Biochemist: The target is a bacterial RidA family protein: MQRVQSGRPLEKQIGFSRVVVAGDLVAVSGCAPTNPDGSSAGGDDPYEQARACLEVIKTALETAGAGLEDVYRTRMYILRAGDSKAVGRAHAEYFAGHPPASTMIVVKELLRPEWLVEIEADARVNLR

The starting binder is this nanobody: EVQLVESGGGLVQPGGSLRLSCAASGFTSSVNAMGWFRQAPGQEREFVALIILSVGYTDYSDSARGRFTISRDNAKNTVYLQMNSLKPEDTGVYFCAAGKGILGIRHGEALYWGQGTQVTVSS

Predicted starting complex, target first:
């Protein structure tokens, strides 16, 4: 089992990995809308924030040798119900042709006040 | 065309050290992992170590962990395997491999393979 951390301080403080590879299964931890330097991305635009989350997910999948086409499950945690169409649009664009099983729910709050969305994903890779 | 060229193999006494190099050329954007495998005569090729180029993540087989270190040259497409505390069981042909990520390398489904360099550890 391979546990890949991205060097973010919370990974060591809370005890989690960016991605875990277990056989042919790939689990990507919740991705907040962040730039590679850890700063928040996407401004106050839920569509751009969702795109930023999905880019972090895509990069995490690539460390495992997986792509978005291998994702079978996403969960989207949004702050405001009114953002669901914008977040859903970003999700639909990234998973065009290979839509995963998905959940989108409204939560009480996310860990930073500027974050409107966080997304997690699970993938399975057939190596043959 | 991607080509991988290993060097640094040789004969060494037990407890000794060797540093293998793998020079890569012609990389495409689909290559994000490099690694080392080894094969003793009459045995299957076995995983030794990998590195993910984009993030620097490293992983090792149980037999290599604590003795071997995989690293890369930031300015070149070159990967190294520093092998310390060598044992006769480490004898074999060492192959450089390149692929998409952890699963491509760890499961032997690398996109590209080098021709190998011989490492012999004899008492």

How does it sit?

Structural biologist: All the structures and binding effects here are computed predictions, not measurements. Numbering runs sequentially along each chain, without an antibody scheme. In the binder's CDR2, I52 and V55 rest against the target's helix residue T63, and Y57 against its strand residue V4. In CDR3, I102 and L103 form backbone hydrogen bonds with target T63 and A64, while R106 meets target Q2 and H107 meets target L127.

Biochemist: Binder I102 also lies against target Q2 and T63. Should I expect I102F to boost binding?

Structural biologist: No, expect a large decline. The candidate has no reliable pose, so its contacts are unknown. A rigid aromatic ring may not fit where the branched isoleucine sits.

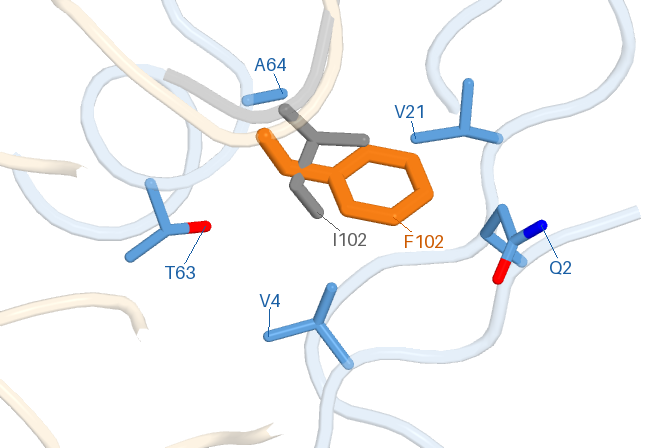
Binder I102F, with the old side chain gray, the new one orange, and target Q2, V4, V21, T63 and A64 blue. These views use one predicted model apiece and draw its polar contacts as dashes; the text counts only contacts that most of the models share.

Biochemist: Is Y57E worth making, at the tyrosine that contacts target V4?

Structural biologist: Probably not; binding is predicted to fall steeply. No dependable placement emerges. Glutamate is probably a poor substitute for a broad ring against nonpolar valine.

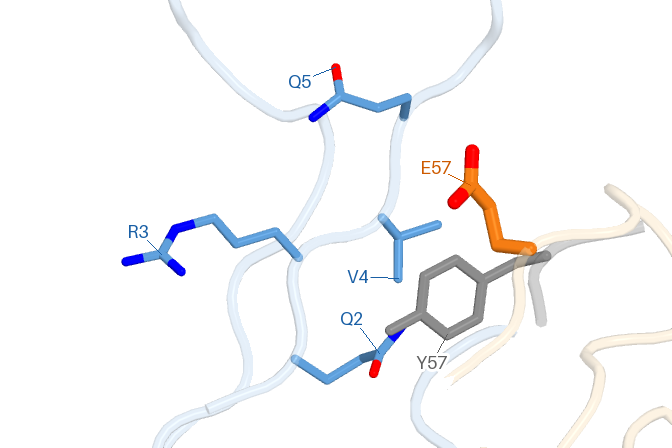
Binder Y57E beside target Q2, R3, V4 and Q5.

Biochemist: Binder R106 leans on target Q2. Can R106N be regarded as beneficial?

Structural biologist: No, it is predicted to be detrimental, and the pose is uncertain. Asparagine may be too short to cover the surface arginine reaches.

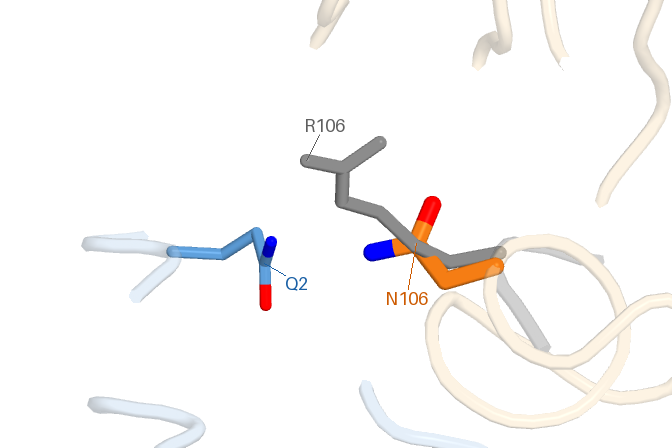
Binder R106N beside target Q2.

Biochemist: Suppose R106S replaces that same arginine against Q2. What happens to binding?

Structural biologist: Predicted binding decreases, again without a trustworthy pose. Serine can form hydrogen bonds, but polarity alone seems insufficient here.

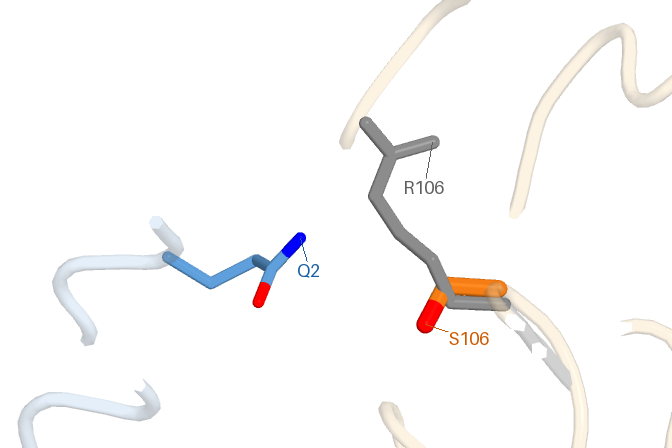
Binder R106S beside target Q2.

Biochemist: True or false: Y57M, replacing the ring against target V4, weakens binding.

Structural biologist: True, it is predicted to be weaker. The new contacts are unresolved, but the loss is milder than with glutamate. Methionine may preserve some hydrophobic contact without reproducing the ring's flat shape.

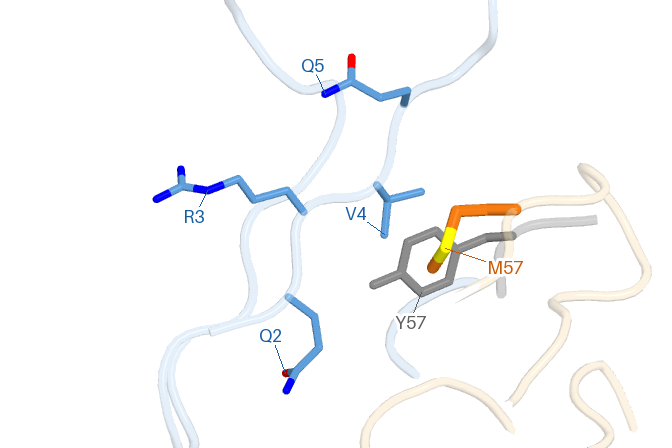
Binder Y57M with target Q2, R3, V4 and Q5.

Biochemist: Back at the arginine contacting target Q2, does binding get worse or better with R106F?

Structural biologist: Most likely neither; the prediction is about level, so the start remains the running best. F106 only grazes Q2. Given the asparagine and serine results, bulk may matter more than charge here, though so faint a contact hardly explains why.

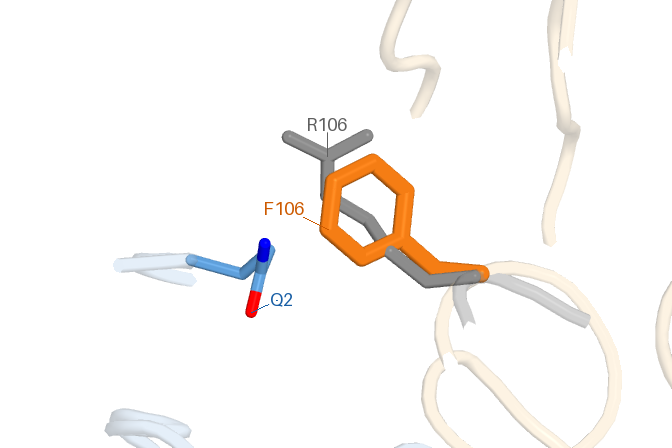
Binder R106F beside target Q2.

Biochemist: Binder S54 skims target T63, while I102 contacts Q2 and bonds to T63's backbone. Should I expect a boost from S54L/I102W?

Structural biologist: No, expect a large decline, with no credible pose. Crowding by tryptophan would agree with the phenylalanine result, but neither mutation's effect is isolated.

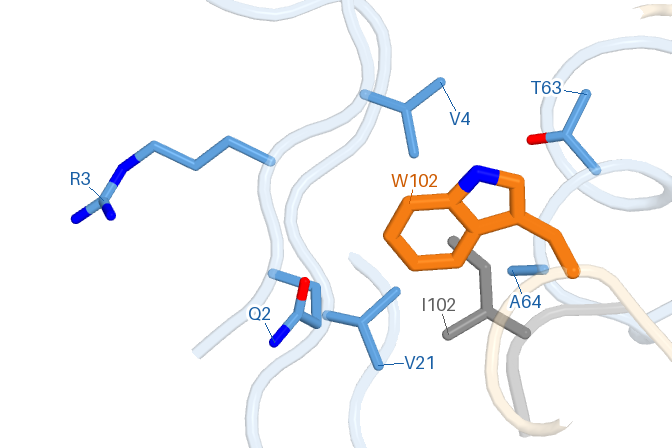
Binder I102W with target Q2, R3, V4, V21, T63 and A64.

Biochemist: Binder K100 lightly brushes target E62 and G65. Is K100H worth it?

Structural biologist: Probably, yes. A gain is predicted, and this becomes the running best. H100 settles against both residues, perhaps because a compact ring suits the helix end better than flexible lysine does. Elsewhere, binder E109 gains contact with target R128, while binder V55 loosens from target T63.

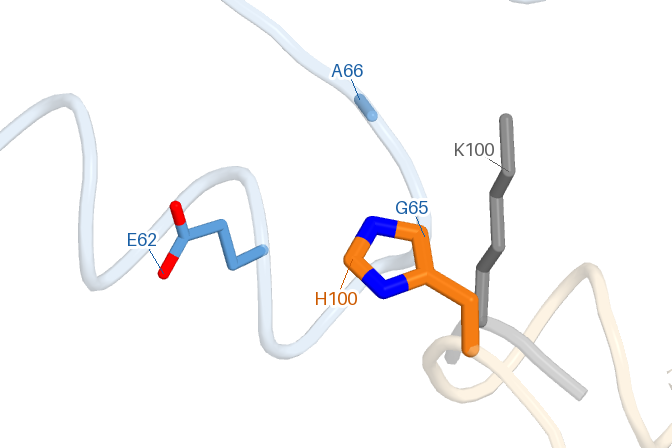
Binder K100H with target E62, G65 and A66.

Biochemist: With H100 carried forward, binder Y57 lies along target Q2, R3 and V4. Can Y57S be considered beneficial?

Structural biologist: No, it is predicted to be highly detrimental. The binder cannot be placed reliably. Serine keeps a hydroxyl but presumably leaves that strand uncovered.

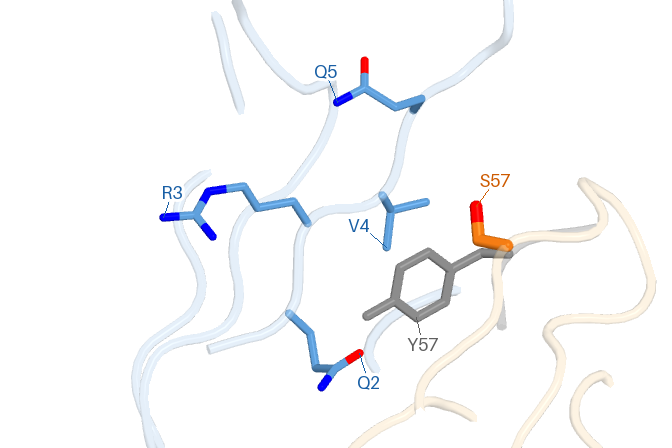
Binder Y57S with target Q2, R3, V4 and Q5.

Biochemist: Binder Y57 covers that strand, and R106 now just grazes target Q2. What happens with Y57T/R106E?

Structural biologist: Predicted binding drops sharply, leaving no convincing pose. Losing the ring could suffice, judging by the other Y57 candidates, so I cannot assign the charge reversal its own effect.

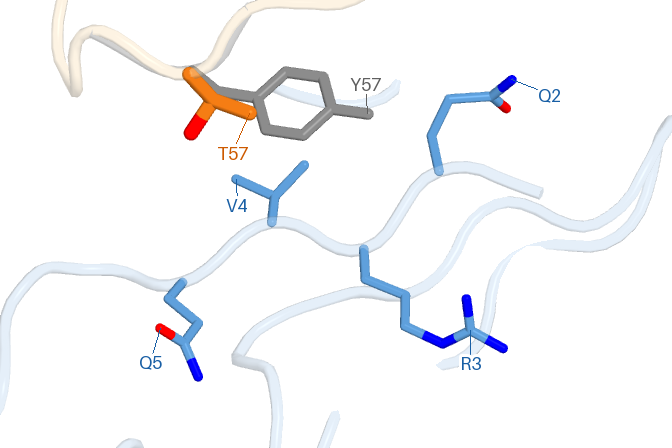
Binder Y57T, laid onto the earlier design's pose, with target Q2, R3, V4 and Q5.

Biochemist: Binder E109 rests against target R128 and forms a salt bridge with it. True or false: E109R weakens binding.

Structural biologist: False, it is predicted to bind more strongly and becomes the running best. R109 gives up the salt bridge, lies against target L127 and hydrogen-bonds to the backbone of N126 and L127. Arginine's reach and ability to donate to backbone carbonyls plausibly outweigh the lost charge pair.

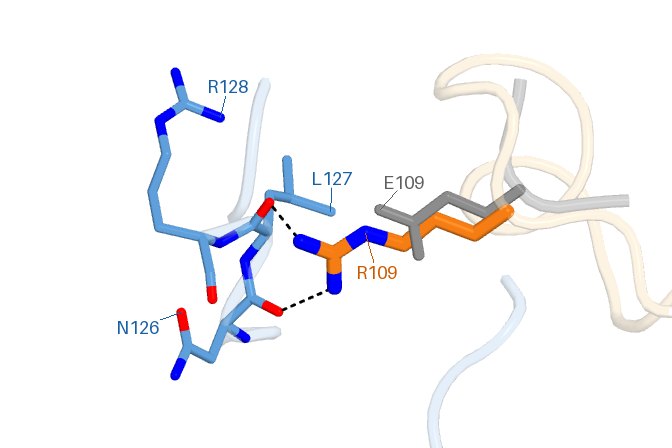
Binder E109R with target N126, L127 and R128.

Biochemist: In this K100H/E109R background, binder Y57 contacts target Q2 and V4. Should I expect Y57A to boost binding?

Structural biologist: No, expect a steep decline. The pose is unresolved, but a methyl group probably cannot replace the ring's contact with the strand.

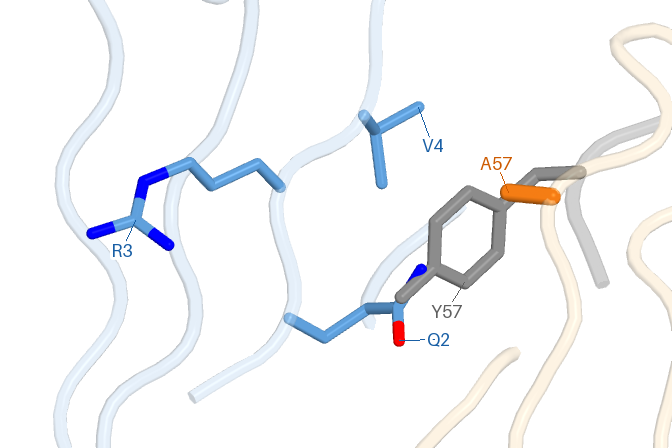
Binder Y57A with target Q2, R3 and V4.

Biochemist: Binder G101 makes glancing contact with target E62 through G65. Is G101N worthwhile?

Structural biologist: Probably not; a large fall is predicted, with no dependable pose. A side chain might crowd the helix end, or CDR3 might need backbone angles that glycine adopts most easily.

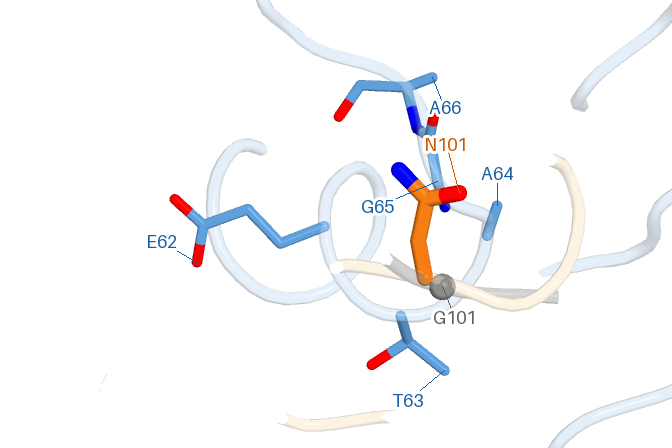
Binder G101N, laid onto the earlier design's pose, with target E62, T63, A64, G65 and A66.

Biochemist: Binder V55 now brushes target V4, and G104 has no persistent target contact. Can V55I/G104R be regarded as beneficial?

Structural biologist: Yes, a benefit is predicted, and both mutations join the running best. I55 only skims target V4 and T63, whereas R104 lies against target G65 and L127 and hydrogen-bonds to G65's backbone. Binder L103 gains contact with target D24, while binder R109 loses its bond to N126. Arginine bridging the target's loops is a plausible explanation, but neither mutation appears alone, so the credit belongs to the pair.

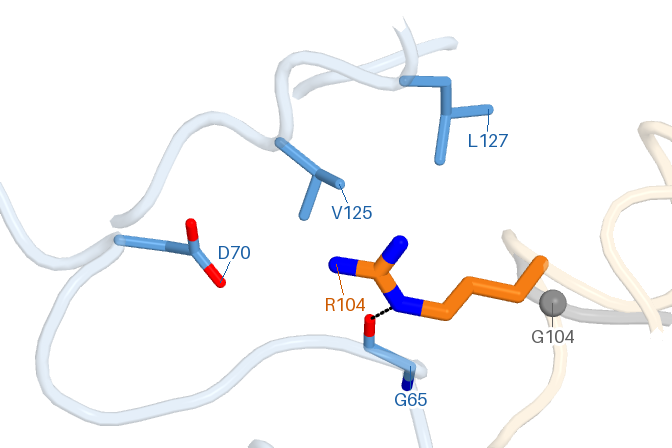
Binder G104R with target G65, D70, V125 and L127.

Biochemist: Binder L103 nestles among target V21, D24, V125 and L127, with its backbone bonded to A64. Does binding get worse or better with L103Q?

Structural biologist: Much worse, according to the prediction, and no reliable pose remains. Putting a polar amide in this largely hydrophobic patch probably costs hydration without adequate compensation.

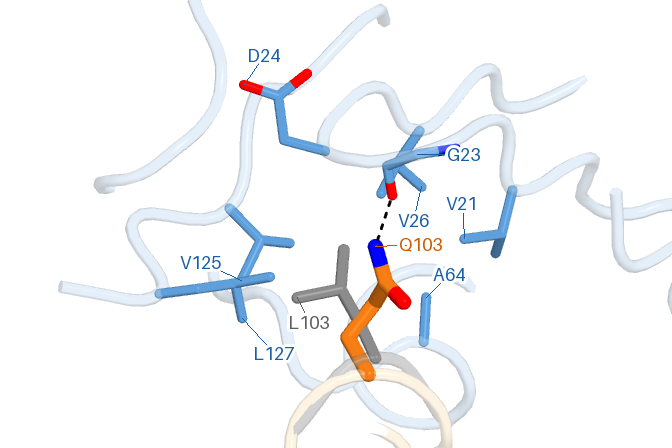
Binder L103Q with target V21, G23, D24, V26, A64, V125 and L127.

Biochemist: Which candidate is best overall?

Structural biologist: The one carrying V55I/K100H/G104R/E109R, which has a confidently modelled interface and is predicted to bind far better than the start: EVQLVESGGGLVQPGGSLRLSCAASGFTSSVNAMGWFRQAPGQEREFVALIILSIGYTDYSDSARGRFTISRDNAKNTVYLQMNSLKPEDTGVYFCAAGHGILRIRHGRALYWGQGTQVTVSS

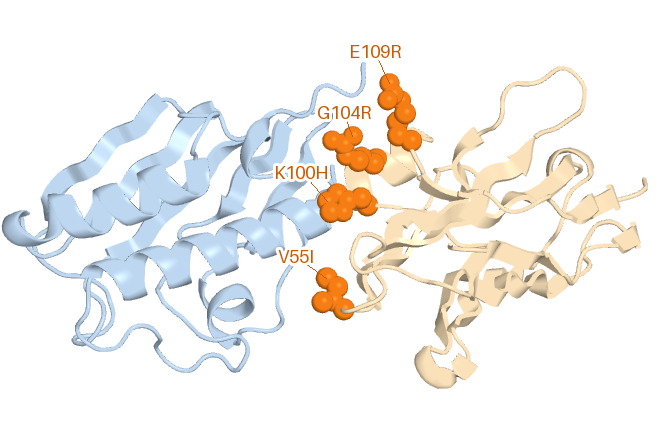
The whole final complex, with the target pale blue, the binder pale orange, and side chains differing from the start as orange spheres.

Biochemist: What does this target want from a binder?

Structural biologist: The predictions favor a CDR3 that fits closely around the target's helix end: glycine at 101, then aliphatic I102 and L103, bonded through their backbones to target T63 and A64. In CDR2, they favor tyrosine at 57 against target Q2 and V4. Binder I52 also contacts target T63, while N32 and D59 hydrogen-bond to the target's E62 backbone and Q2 respectively, though no candidate tests those positions.

Around that core, they favor histidine at binder position 100 and arginine at 109, reaching the target's loop backbone, plus arginine at 104 together with isoleucine at 55. Position 106 accepts bulky arginine or phenylalanine. They argue against short polar residues at 106, aromatic bulk at 102, an amide at 101 or 103, and small, acidic or flexible replacements for the ring at 57.